User: A lone tryptophan sits at the end of a helix in the site I'm studying, on a gibberellin 3-beta-dioxygenase 1-like protein from Coffea. I have a 76-residue minibinder to go with it.

Target: METYQKMMNSLAYQLLLLMLKWLEVSEDELNWKLSMSQDALLLNSFPPCPDPKSTIGLAPHTDSLLITVLHQSHEGLQIFRDGFRWVTVSPIEGALVVNLGNLMDILSNGKFSGILHRAFVNQIRHMISVAYFCYPPIDSQVAPFAKSECPIYSSLTVKEYLEIRAKHMEDALSVIRIK

Starting binder: MKKLSNFPKGFLLVIKFSDKNEKPVKKVPQLADESDSSSEKSLALALALLALNLSDGDVTVRFIVGDDEYEVTISN

Here is the predicted structure of the unmutated complex.
Amino acid sequence: METYQKMMNSLAYQLLLLMLKWLEVSEDELNWKLSMSQDALLLNSFPPCPDPKSTIGLAPHTDSLLITVLHQSHEGLQIFRDGFRWVTVSPIEGALVVNLGNLMDILSNGKFSGILHRAFVNQIRHMISVAYFCYPPIDSQVAPFAKSECPIYSSLTVKEYLEIRAKHMEDALSVIRIK
Amino acid sequence: MKKLSNFPKGFLLVIKFSDKNEKPVKKVPQLADESDSSSEKSLALALALLALNLSDGDVTVRFIVGDDEYEVTISN
Repeated sequence: METYQKMMNSLAYQLLLLMLKWLEVSEDELNWKLSMSQDALLLNSFPPCPDPKSTIGLAPHTDSLLITVLHQSHEGLQIFRDGFRWVTVSPIEGALVVNLGNLMDILSNGKFSGILHRAFVNQIRHMISVAYFCYPPIDSQVAPFAKSECPIYSSLTVKEYLEIRAKHMEDALSVIRIK
Repeated sequence: MKKLSNFPKGFLLVIKFSDKNEKPVKKVPQLADESDSSSEKSLALALALLALNLSDGDVTVRFIVGDDEYEVTISN
């Protein structure tokens, strides 16, 4: 677990640096030091369900934090593409799935939005997932970077965002959007 | 060729670290050989280089954004 978390931390850190470079923003423009970023592992266990039509393991959502790195034992991940259809992500055995979360959407002023996704439970096999999350310290202020031309989100702390997320679920970004 | 300067729908990466070698690509890509940093090809290449720095073997990166999908495999 420690070795796995260390590897995921290294991957997430490098991805974050790349996203900042793409946005033409330096680390100094963050309201926290990247070395003080926090992480968490979440292990999920999904027993098999024989009824494929009625069993969603994870309902449609975008992720809350900065970066998610996901490992699943079996396929079941779908993403919502083109605004109207769900597609299965073709599996590569042993691969990691990486996506951005809503805090990155806020920081980037909507340039790096989260992808809507869901997961289904396997009919036959027990599915196990290991999700790694990276996020700023909970008291850190999060807002679109100062260079953003027309900020579309209000500023708030990570803690405040998570409280809004708990109340409003998938409407959370709408709640903090500036008119 | 589409650019990745705008991510309105978000994106997904699928990263595979592998010991298995096809014929290795011996050249480490230089970003200076490609179009500007806003091109989809440059971003896919940067993601592959990042993943390679974390691996002793081959790295395959699939990048899914909007209607587009890119895949790059680089050997160490």

How should I read your answers about its mutants?

Model: Every structure and binding effect I describe is computed, and none is measured. Each mutant is made from the best design so far and compared with it. At first that is the starting binder, which has no reliable predicted position on the target.

User: Does the binder bind the target better with leucine 4 to phenylalanine and leucine 12 to phenylalanine?

Model: No, it is predicted to bind worse. Position 4 is in a loop and position 12 in the binder's first strand. Both gain an aromatic ring, but neither version docks convincingly, so there are no contacts to explain the drop. The leucines stay.

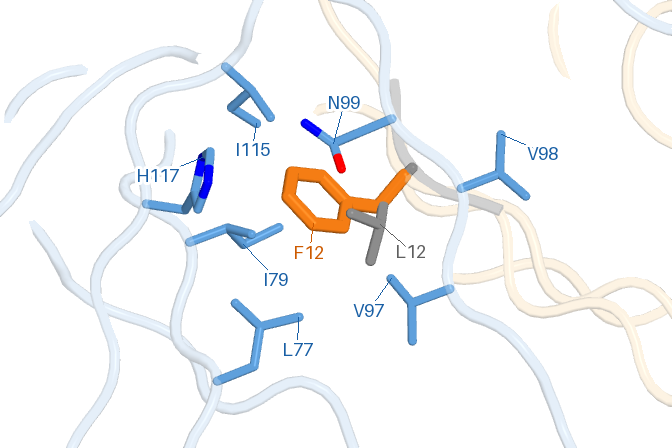
Leucine 12 to phenylalanine near the target's Val97, Val98 and Ile115, with the old side chain gray, the new one orange and target residues blue. Each close-up shows one of several predicted models, with close polar atoms joined by dashes; the text follows the consensus of the predictions, so the two can differ.

User: Predict the consequence of leucine 13 to arginine for target engagement.

Model: Probably weaker engagement. This puts a long, charged side chain in the first strand. Burying a charge is generally costly, but with the binder's placement uncertain before and after, that is only a guess at the cause. Leu13 remains.

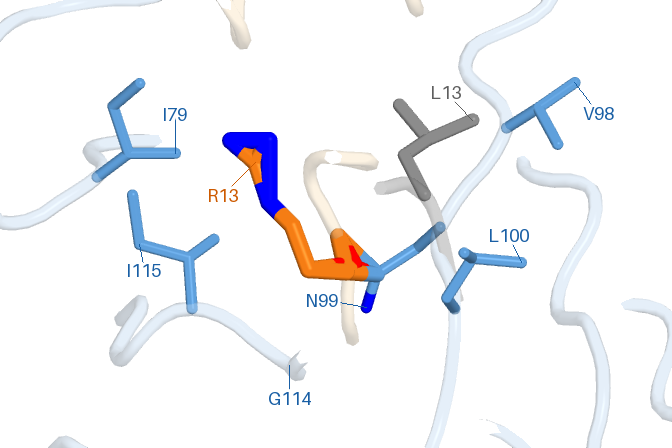
Leucine 13 to arginine, with the old binder overlaid on the new pose, near the target's Val98, Asn99 and Leu100.

User: Explain what leucine 12 to tryptophan and alanine 46 to phenylalanine do to binding.

Model: Together they are predicted to impair it. Adding large rings to the first strand and second helix still yields no dependable pose, and I can't assign the loss to either one. Both are dropped.

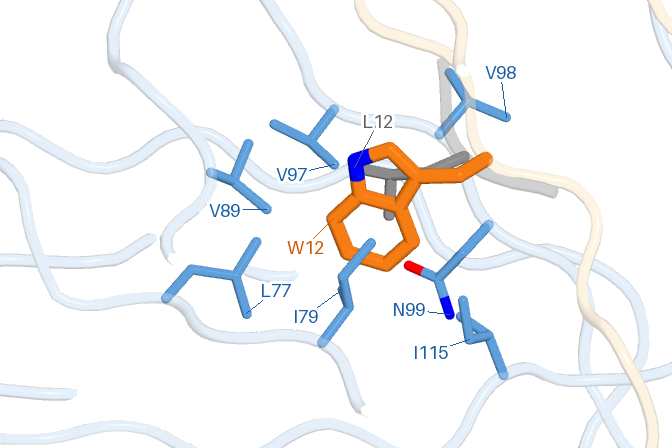
Leucine 12 to tryptophan beside the target's Ile79, Val89, Val97 and Ile115.

User: Are lysine 9 to histidine and leucine 50 to valine likely to strengthen binding?

Model: Yes, likely, and the binder now has a credible modelled pose. Val50, in the second helix, rests against the target's Gln14 and Leu18. His9, in a loop, only brushes the target's Ser113, Gly114 and Ile115. A shorter side chain at 50 may let the helices sit closer, but the mutations arrive together, so neither can take the credit. This becomes the best design so far.

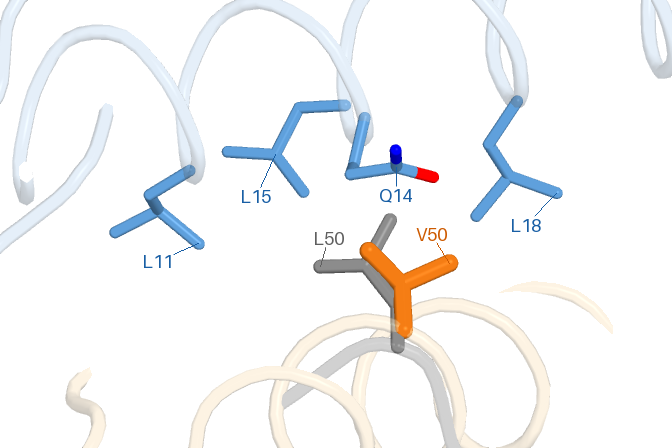
Leucine 50 to valine facing the target's Leu11, Gln14, Leu15 and Leu18.

User: Could you say whether glycine 10 to proline is a favourable change?

Model: No, it is predicted to be very unfavourable. The binder's Gly10 lies in a loop that grazes the target's Ser113 to Ile115, and with proline the pose becomes unreliable. Glycine allows backbone angles that proline forbids, so the loop may need that freedom. Gly10 is kept.

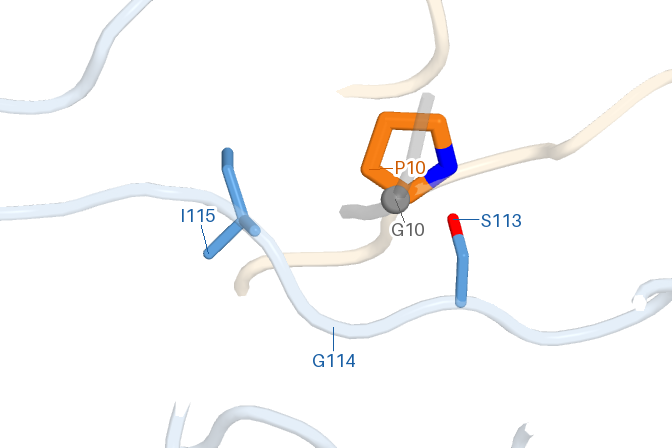
Glycine 10 to proline next to the target's Ser113, Gly114 and Ile115.

User: Does the binder do better with histidine 9 to asparagine, leucine 13 to histidine and leucine 43 to phenylalanine?

Model: No, predicted binding is far worse. Beforehand, His9 makes only glancing contact, Leu13 pairs its backbone with the target's Val98 and leans on that residue, and Leu43 in the second helix meets the target's Leu18 and Trp22. The mutant has no trustworthy pose. A polar ring at 13 or a bulkier one at 43 could disturb these greasy contacts, though the effects can't be separated. None is carried forward.

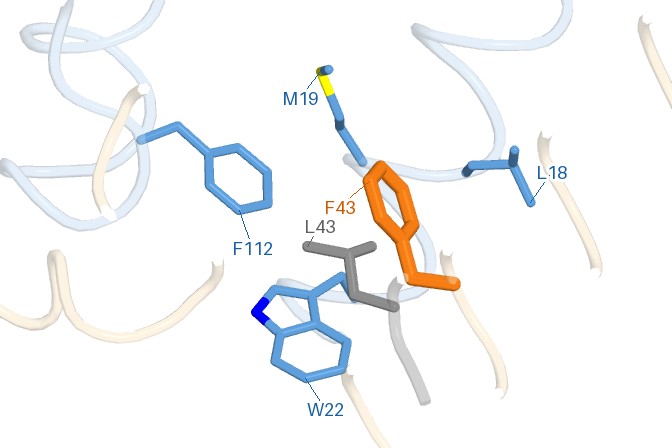
Leucine 43 to phenylalanine among the target's Leu18, Met19, Trp22 and Phe112.

User: What do you predict for engagement with valine 14 to isoleucine, serine 42 to glutamate and alanine 46 to leucine?

Model: Probably stronger engagement. In the second helix, Ala46 reaches only the target's Leu18, while Leu46 reaches Trp22 too. Position 42 gives up its contact with Trp22, as the glutamate finds no lasting partner. In the first strand, Val14 sits against the target's Ile92, whereas Ile14 merely skims it and its neighbours.

Elsewhere, the binder's Leu4 settles against Trp22 and Ser5 makes a backbone hydrogen bond to it, while Arg62 loses contact with Ile92. Better coverage of the tryptophan is a plausible reason for the gain, though no single mutation is isolated. All three enter the best design so far.

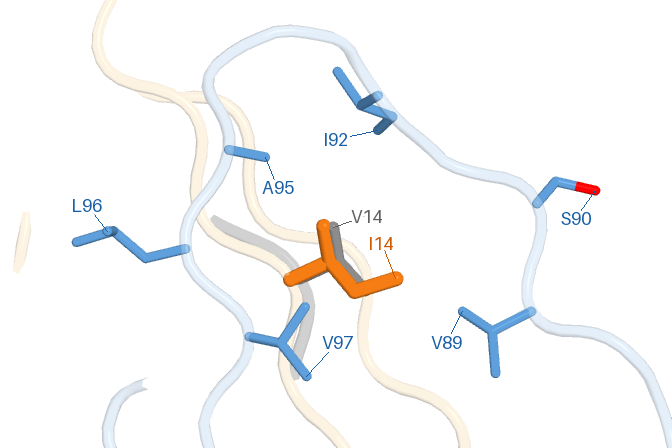
Valine 14 to isoleucine near the target's Val89, Ile92, Ala95 and Leu96.

User: What happens to binding with phenylalanine 7 to methionine, phenylalanine 11 to asparagine and leucine 47 to isoleucine?

Model: They are predicted to impair it severely, and the binder no longer docks reliably. In the loop before the first strand, Phe7 lies against the target's Phe112 and makes backbone hydrogen bonds with Lys111 and Ser113, while Phe11 covers Leu100 and Phe112. Leu47, in the second helix, touches the target's Leu18. Removing both rings from a hydrophobic patch seems costly, but the branched isoleucine could also contribute. The mutant is discarded.

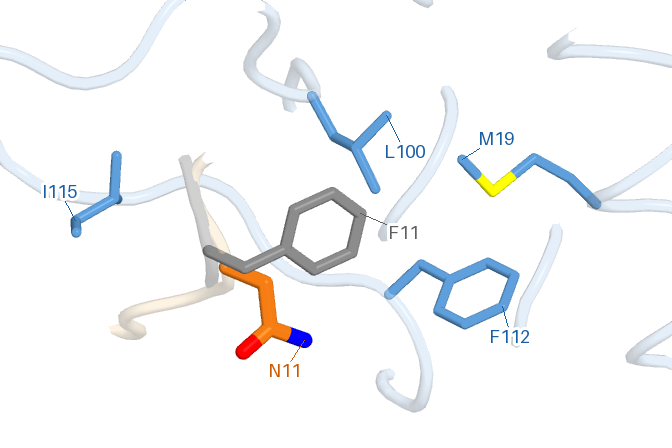
Phenylalanine 11 to asparagine facing the target's Met19, Leu100, Phe112 and Ile115.

User: On the current design, is glycine 10 to proline likely to strengthen binding?

Model: No, it probably weakens it greatly. Again, light contact with the target's Ser113 to Ile115 gives way to an uncertain pose. The same result in a second background supports the idea that glycine matters for the loop's shape, and it stays.

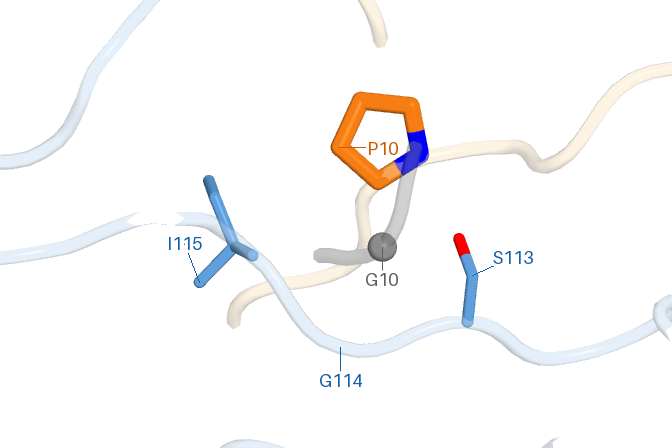
Glycine 10 to proline alongside the target's Ser113, Gly114 and Ile115.

User: Is leucine 54 to tyrosine a favourable change?

Model: Yes, it is predicted to be favourable. Leu54, in the second helix, lies against the target's Ser10 and Leu11. Tyrosine keeps that contact and adds hydrogen bonds to the backbone of both and to the serine's side chain. A ring tipped with a hydroxyl seems to suit this partly polar spot.

The binder's Phe17 also gains contact with the target's Leu96, Val50 trades Leu18 for Leu15, and Ile15 loses touch with Leu11. Tyr54 joins the best design so far.

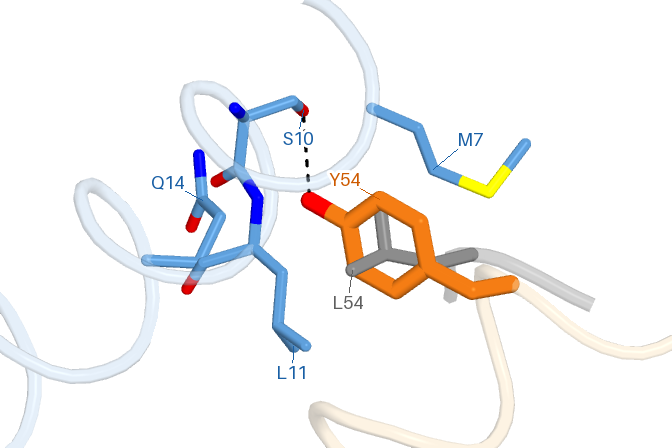
Leucine 54 to tyrosine beside the target's Met7, Ser10, Leu11 and Gln14.

User: Does the binder bind better with valine 65 to leucine?

Model: No, it is predicted to bind much worse, and confidence in the pose is lost. Val65, in the second strand, has no consistent contact with the target, so the interface doesn't explain this. The binder's own fold might be affected. Valine is retained.

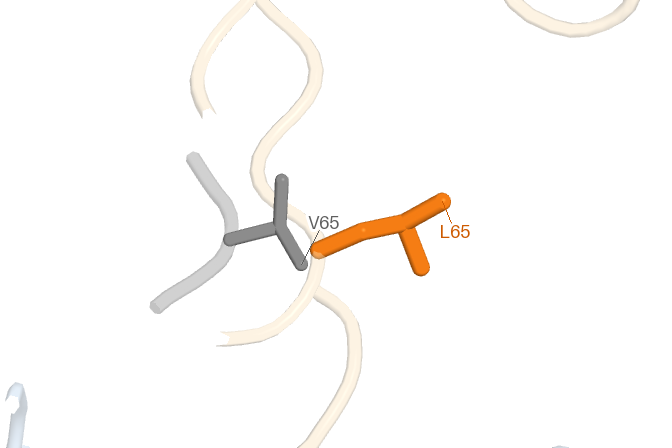
Valine 65 to leucine, with no target residue close enough to be drawn.

User: Predict the consequence of leucine 47 to methionine.

Model: Probably stronger engagement. From the second helix, Leu47 touches only the target's Leu18, while Met47 spans Leu15, Leu18 and Met19. Its longer, flexible side chain appears to fit further along this hydrophobic helix face. This is now the best design so far.

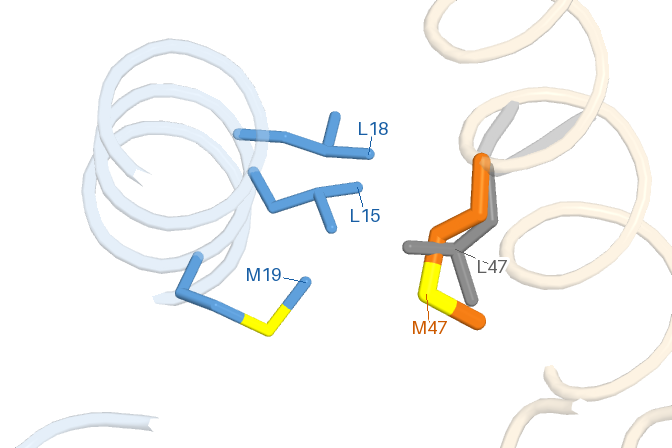
Leucine 47 to methionine against the target's Leu15, Leu18 and Met19.

User: Explain what glutamine 30 to serine does to binding.

Model: It leaves predicted binding about the same. Neither residue at this loop position holds any contact with the target, so swapping one polar side chain for another probably matters little. Gln30 stays.

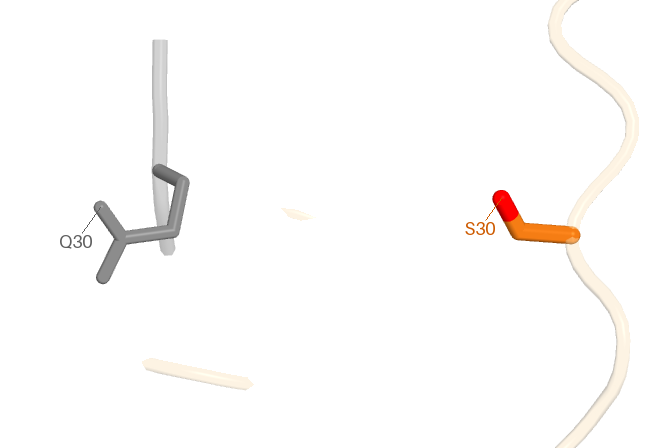
Glutamine 30 to serine, with the old binder overlaid on the new pose and no target residue near enough to show.

User: Is phenylalanine 11 to leucine likely to strengthen binding?

Model: No, it probably weakens it a great deal. The binder's Phe11 nestles against the target's Met19, Leu100 and Phe112, whereas leucine only grazes Val98, Asn99, Leu100 and Ser113, and the binder shifts. Ile14 picks up the target's Val97 and Leu43 picks up Phe112, but Ser5 loses its hydrogen bond to Trp22, and Asn6 and Phe7 lose their links to Lys111. Being hydrophobic is apparently not enough here, and the ring's size and shape seem to anchor the loop. Phe11 is kept.

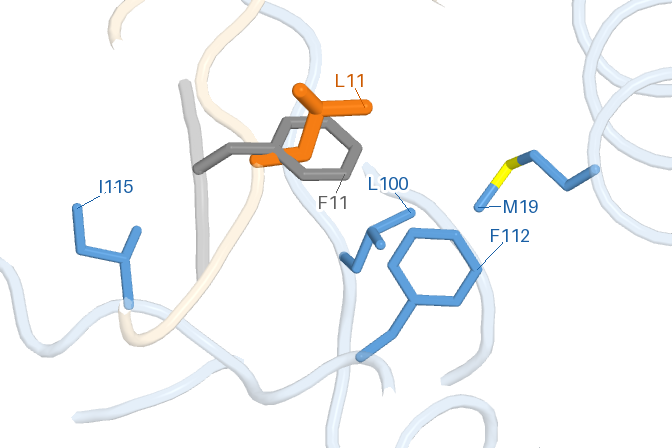
Phenylalanine 11 to leucine among the target's Met19, Leu100, Phe112 and Ile115.

User: Could you say whether phenylalanine 11 to leucine together with tyrosine 54 to leucine is favourable?

Model: No, the pair is predicted to be highly unfavourable, with no reliable pose. It removes both the ring against the target's Met19, Leu100 and Phe112 and the hydrogen bonds to Ser10 and Leu11. That fits the separate comparisons, where leucine is the poorer residue at each position. Neither mutation is kept.

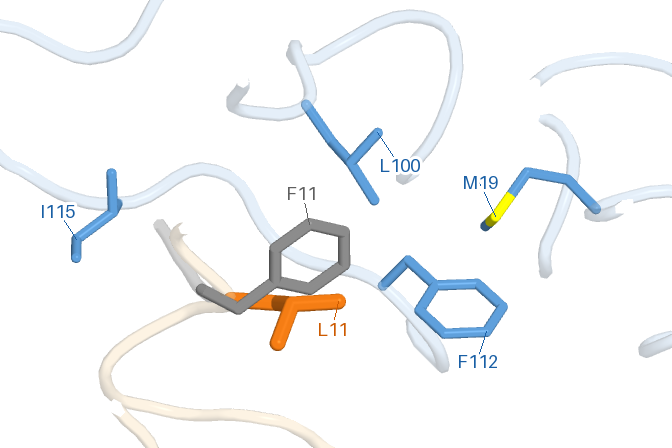
Phenylalanine 11 to leucine in the double mutant, near the target's Met19, Leu100 and Phe112.

User: Which design comes out best overall?

Model: The one carrying His9, Ile14, Glu42, Leu46, Met47, Val50 and Tyr54. It has a confidently modelled interface and is predicted to bind far better than the start.

Final binder: MKKLSNFPHGFLLIIKFSDKNEKPVKKVPQLADESDSSSEKELALLMALVALNYSDGDVTVRFIVGDDEYEVTISN

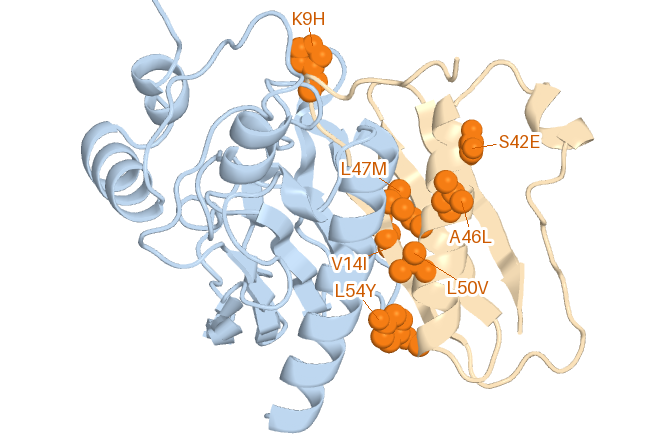
The final complex, with the target pale blue, the binder pale orange and side chains that differ from the start as orange spheres.

User: What does this target want from a binder?

Model: The predictions favor a hydrophobic helix, a paired strand and an anchored loop. On the binder's helix, Leu43 and Leu46 cover the target's Leu18 and Trp22, a flexible Met47 reaches Leu15 and Met19, and a compact Val50 meets Gln14 and Leu15. Tyr54 adds hydrogen bonds at Ser10 and Leu11.

In the strand, the binder's Leu13 and Ile15 pair backbones with the target's Val98 and Leu96, with Leu12 and Phe17 adding nonpolar contact. In the loop, Leu4 and Ser5 hold Trp22, while the rings of Phe7 and Phe11 gather around the target's Phe112.

The predictions argue most clearly against proline at binder position 10, leucine at 11 and, for unclear reasons, leucine at 65. With less certainty, they also disfavor charged or polar residues at 13 and large rings at 12.